# A nanobody against an Mrr domain protein from Rhodobacterales

The binder, a nanobody, covers a patch of short strands and flanking loops on a type IV Mrr restriction endonuclease domain-containing protein from Rhodobacterales. The patch mixes arginines, acidic residues and nonpolar side chains. All structures and outcomes here come from computational prediction, and none has been measured.

Target sequence: MKNVFLARRIVRLIEGAKINVTTEAASHSAIAALLAAQGMDVRSEVRLSAKSRVDLMVETIAIEVKTGHRRADILRQIKRYSEIDEVSEVILATAIAFPKSIKELGGKKLHIASLSRGWL

Starting nanobody: DVQLVESGGGLVHPGGSLRLSCAASGRTFSINKMGWFRQAPGKDREFVAAISLIGRKTYYADSVQGRFTISRDNDKNSVYLQMNSLKPEDTAVYYCAATRILAFSGKPEAFDYWGRGTQVTVSS

In silico complex, binder last:
């Protein structure tokens, strides 16, 4: 499946699951296992540059997990990911409420995946 | 902990073709990009081509664009450089290089691991 909807599929999978959010490491591991079970080639702790490392990647989609940081700090961090040519889209998986109006970052699409929805 | 071994160099007439191979061994799962540099006598090592091992993005120096093709075989931890329409200016030692960093840089300092090199000579 080589289509433009892979990022949306990843978001739906994350949001439909009960993801452990007690630590970012627990969330990171749970998401990696979830996506791998769907046949995706999930890479962890990928160095994007000398100064940047992202939690997960699937194809060219960067996935960052954040559970307890300030919104401005999170956005500043993930903006650095969008500046890397090899990254086509960014998914932020978070328990923190984010405005749905934020849909782009550095000219690339930003997707917000709620870690809290699967617990309802 | 990563070793790179090149093969496929040799002597060829102008207009000819060669295929270089580079096999990676050791702790290769941390490698995100592999590529080729070359160095002619008395000159600086220069970037030739690279390929991302995440995704499929390739990069070429302007001087080889359209003549050289880089490819990979993930099952064999190998990359290949198909060199067509070879010119005397392509004569150099060709080095395989690898890095843990995904973002492209054509600078040798951006690469963590290097092969021993293989000689390519294009001569009448």

Numbering runs sequentially along each chain and follows no antibody scheme. Every swap is in the binder. Each mutant is built from and compared with the working design, the best one so far.

## The loops facing R43 and R47

The first mutant changes R to Y at position 56 and I to R at position 101. R56 in CDR2 has no steady contact, while I101 in CDR3 rests against the target's S49. Predicted binding is greatly weakened, and no reliable pose emerges. An arginine near the target's R47 could be repelled, though either swap may be responsible.

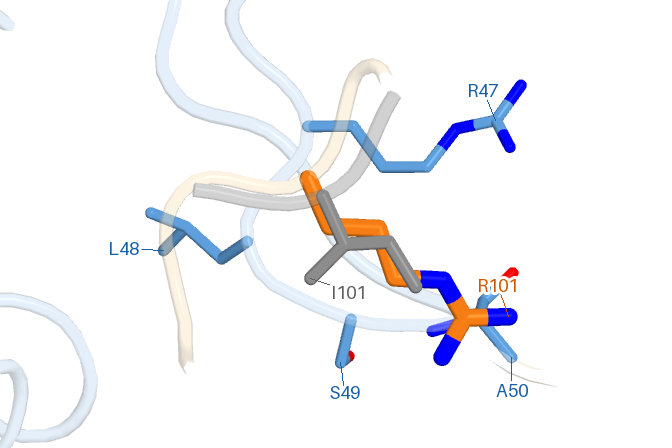
The I to R swap at position 101 near target R47, L48, S49 and A50, with the old side chain gray, the new one orange and target residues blue. Throughout, dashed lines are the polar contacts of just the one model drawn; the discussion ignores those that don't recur across predictions.

Next come F to W at position 29 and I to G at position 54. F29 in CDR1 grazes the target's R43, and I54 in CDR2 lies against R43 and V46. This mutant is predicted to be much the weaker binder and cannot be placed with confidence. Glycine may leave a gap, or tryptophan may be too bulky.

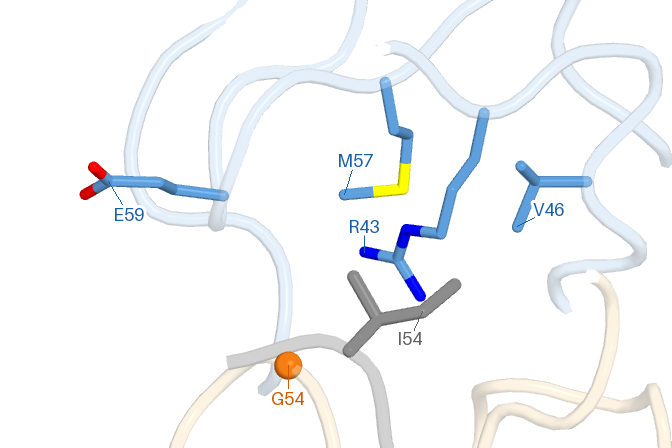
The I to G swap at position 54, with target R43, V46, M57 and E59.

N to Y at position 32 is paired with R to N at position 56. N32 hydrogen-bonds to the target's R43, whereas R56 has no regular partner. Predicted affinity falls far below that of the working design, and the pose is uncertain. A large ring probably cannot reproduce the short amide's bond.

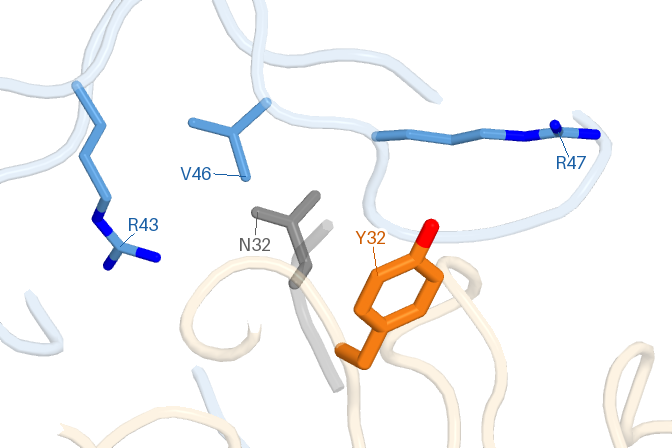
The N to Y swap at position 32, with target R43, V46 and R47.

Another mutant carries F to Y at position 29 and R to E at position 100. F29 only brushes the target's R43, and R100 in CDR3 sits near the like-charged R47. With these swaps the binder is predicted to be stronger, and it becomes the working design. E100 forms a salt bridge with R47, and Y29 makes a backbone hydrogen bond to R43. Turning repulsion into attraction is a likely cause, although the swaps are not tested separately.

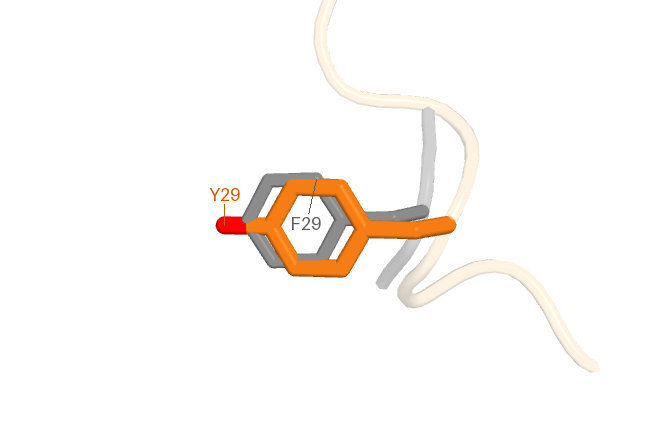
The F to Y swap at position 29, with no target residue near enough to draw.

I to L at position 31 accompanies E to R at position 100. I31 has a backbone hydrogen bond to the target's R43, and E100 pairs with R47. Computed binding strength is lower, so both swaps are dropped. L31 and R100 hardly reach those arginines, and the binder's N32 loses its bond to R43, though its K57 now leans on the target's D85. This fits a preference for an acid at position 100, but the loosened CDR1 may also matter.

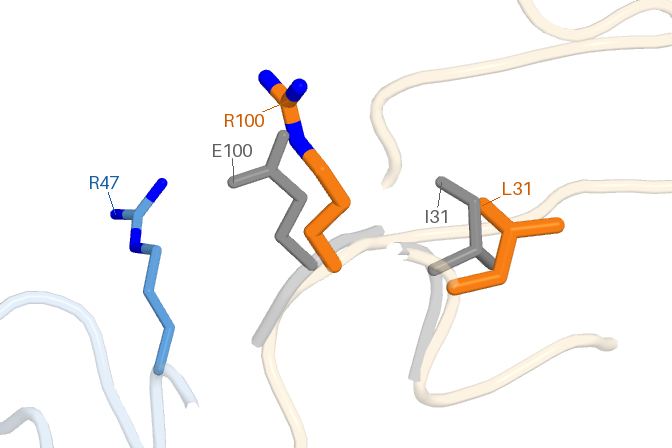
The E to R swap at position 100 and I to L at position 31, with target R47.

## The acidic loop at D85 and E86

G to N at position 55 comes with Y to D at position 59. In CDR2, G55 skims the target's T60 and Y59 hydrogen-bonds to E86. Modelled binding weakens sharply, leaving no dependable pose. Aspartate would bring a negative charge toward E86, and asparagine may crowd the turn.

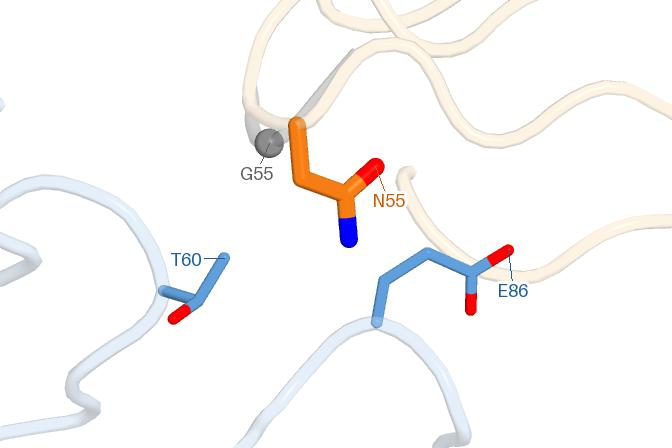
The G to N swap at position 55, with target T60 and E86.

The same residues, with the same contacts, then change differently: G to S at position 55 and Y to R at position 59. The result is predicted to be a weaker binder than the working design. S55 hydrogen-bonds to the target's E86, and R59 forms a salt bridge with D85. The binder's K57 also bonds to the D85 backbone and its D112 pairs with R47, but F104 loses its backbone bond to E86. The added polar contacts apparently do not make up for the original arrangement.

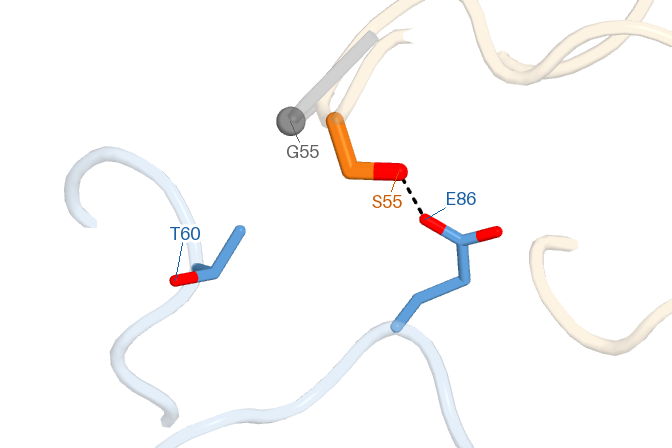
The G to S swap at position 55, with target T60 and E86.

The following mutant has Y to F at position 59 and L to K at position 102. Y59 bonds to the target's E86, while L102 in CDR3 pairs backbones with R47 and nestles against L48, M57 and E86. Expected affinity stands far below that of the working design, with no credible pose. Lysine would put a charge in a largely nonpolar site, and phenylalanine lacks the bonding hydroxyl. Either could be costly.

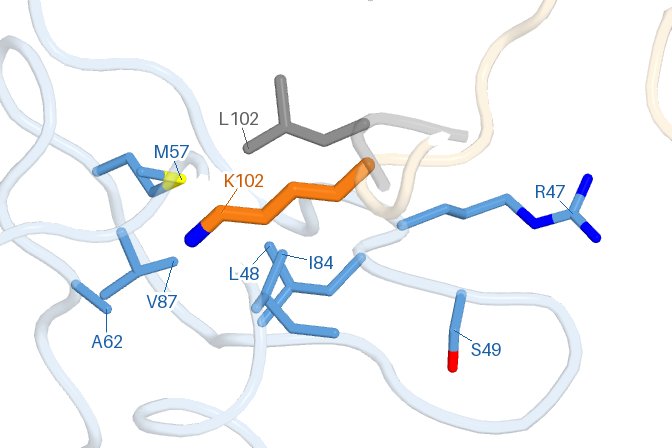
The L to K swap at position 102, laid onto the earlier design's pose, with target R47, L48, S49, M57, A62, I84 and V87.

K to R at position 33 joins F to R at position 104. Both old residues engage the target's E86, K33 through a salt bridge and F104 through a backbone hydrogen bond. Carrying these swaps, the binder is predicted to be far weaker and finds no convincing pose. Positive charge alone seems insufficient here, perhaps because the arginines fit poorly.

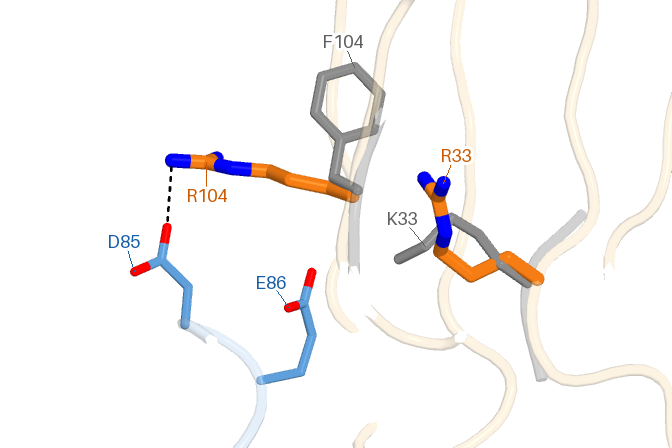
The F to R swap at position 104 and K to R at position 33, with target D85 and E86.

## The central strand and the interface rim

I to A at position 31 is combined with I to T at position 101. I31 bonds through backbone to the target's R43, and I101 lies across R47 and S49. Predicted binding strength is lower than for the working design. A31 keeps its bond, T101 hydrogen-bonds to R47 while still touching S49, and the binder's D112 pairs with R47. The contacts do not explain the decline, though both swaps remove nonpolar bulk.

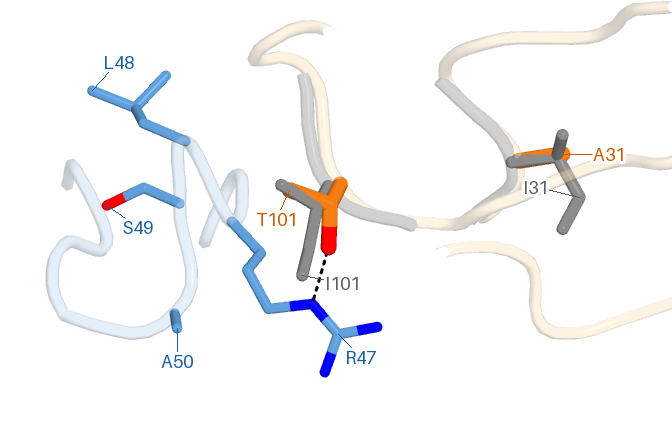
The I to T swap at position 101 and I to A at position 31, with target R47, L48, S49 and A50.

R to G at position 56 and D to A at position 112 replace residues with no steady hold on the target. Predicted binding improves, and this mutant becomes the working design. Neither new residue makes a lasting contact, so any explanation, such as a change in loop conformation, is conjecture.

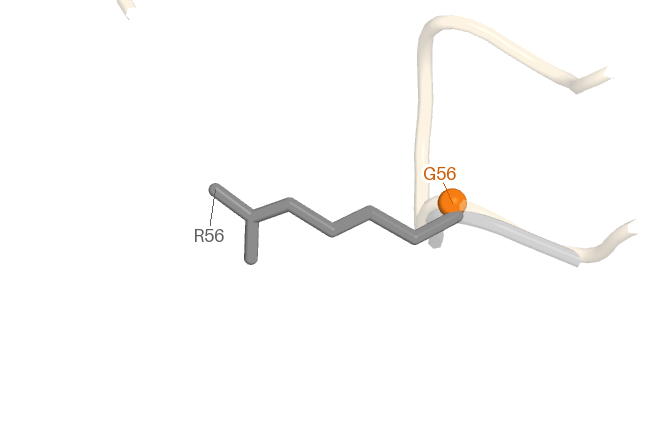
The R to G swap at position 56, with no target residue within drawing range.

Y to R at position 29 comes with I to T at position 54. Y29 has a backbone bond to the target's R43, and I54 touches R43, V46 and M57. The mutant is predicted to be the stronger binder, and both swaps are carried forward. R29 only grazes R43, while T54 stays against R43 and M57 and adds a hydrogen bond to the E59 backbone. The binder's Y59 also settles against E86. Threonine may suit this site because it offers both a branched shape and a hydroxyl.

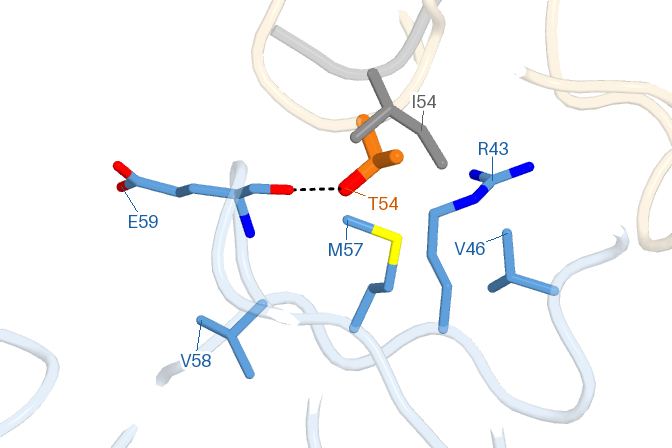
The I to T swap at position 54, with target R43, V46, M57, V58 and E59.

K to H at position 57 is paired with I to E at position 101. K57 lightly touches the target's D85 and E86, and I101 covers R47 and S49. Computed affinity drops far below that of the working design. H57 rests on D85 and bonds to its backbone, while E101 keeps the old contacts and bonds to the A50 backbone. The binder's R29 and S52 engage D41 and E86, respectively. However, I31 loses its bond to R43, and T54 lifts off R43 and M57, which may outweigh those additions.

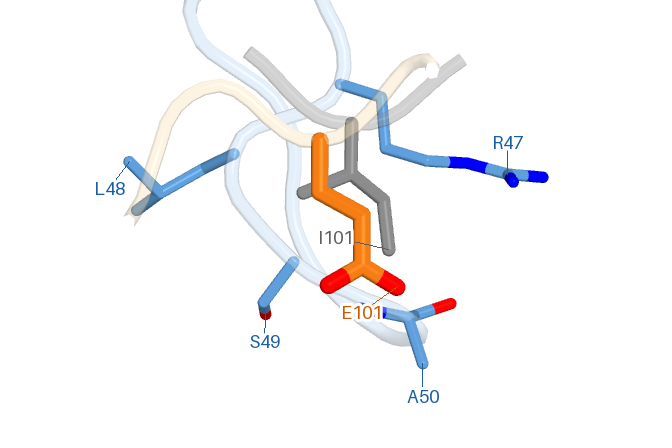
The I to E swap at position 101, with target R47, L48, S49 and A50.

Another mutant has S to A at position 52 and F to Y at position 111. S52 just reaches the target's E86, and F111 has no steady contact. The binder is predicted to be about as strong as the working design, which is retained. The new residues are as peripheral as the old, probably explaining the similar result.

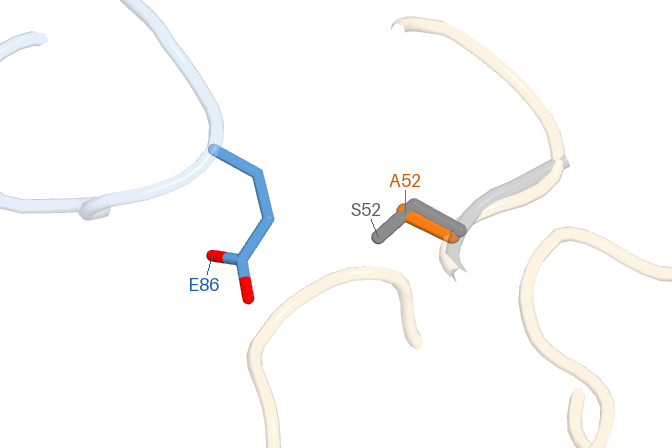
The S to A swap at position 52, with target E86.

T to D at position 99 and G to P at position 106 alter CDR3 residues that have no consistent target contact. Modelled binding strength is higher, and the mutant becomes the working design. Neither new residue engages the target steadily, but the binder's L53 gains a backbone bond to R43 while K33 loses its salt bridge with E86. Proline may stiffen the loop and aspartate may reposition K33, though neither effect is established.

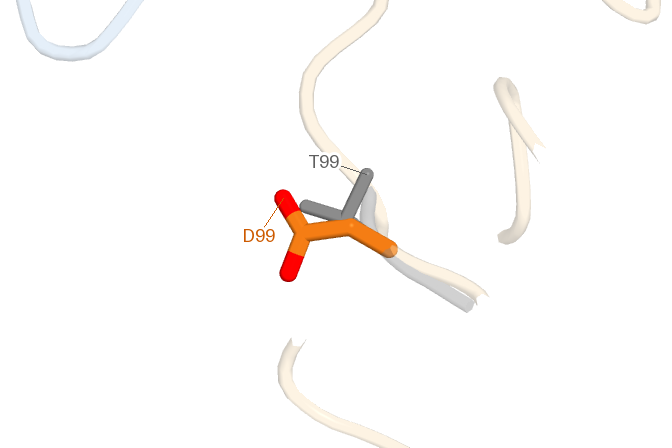
The T to D swap at position 99, with no target residue close enough to show.

## The complete interface

This last working design is the best overall, with a confidently modelled interface and predicted binding far better than at the start. It differs from the starting nanobody at R29, T54, G56, D99, E100, P106 and A112.

Final nanobody: DVQLVESGGGLVHPGGSLRLSCAASGRTRSINKMGWFRQAPGKDREFVAAISLTGGKTYYADSVQGRFTISRDNDKNSVYLQMNSLKPEDTAVYYCAADEILAFSPKPEAFAYWGRGTQVTVSS

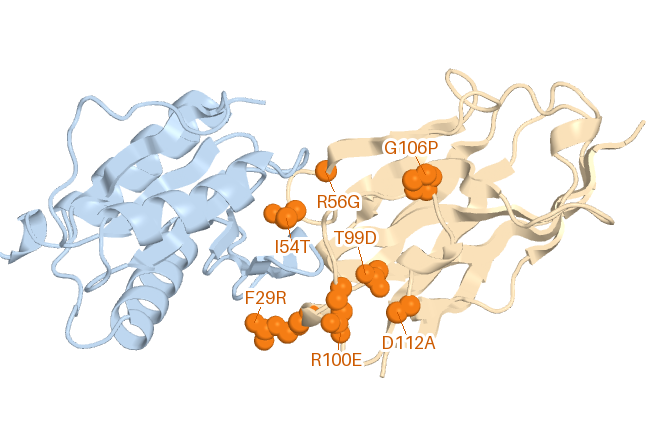
The final complex, with the target pale blue, the binder pale orange and side chains that differ from the start as orange spheres.

Because every mutant carries two swaps, preferences at single positions remain inferences. The predictions favor a CDR3 whose L102 and A103 pair backbones with the target's R47 and L48. They favor an acid at position 100 to meet R47, isoleucine at 101 over R47 and S49, and leucine at 102 against V46, L48 and M57.

The target's R43 is best served by a short amide at binder position 32 and backbone bonds from I31 and L53. In CDR2, the predictions favor a small, branched, polar residue at 54 and glycine at 55, both bonding to the target's E59 backbone. The target's E86 is held by the binder's Y59 and the backbone of F104, and its salt bridge with K33 appears dispensable.

The predictions argue against positive charge at binder position 100, charged residues at 101, 102 or 104, a bulky ring at 32, and removing the side chain at 54 or the tyrosine at 59. They also discourage adding polar contacts at the expense of the hold on the target's R43 and E86.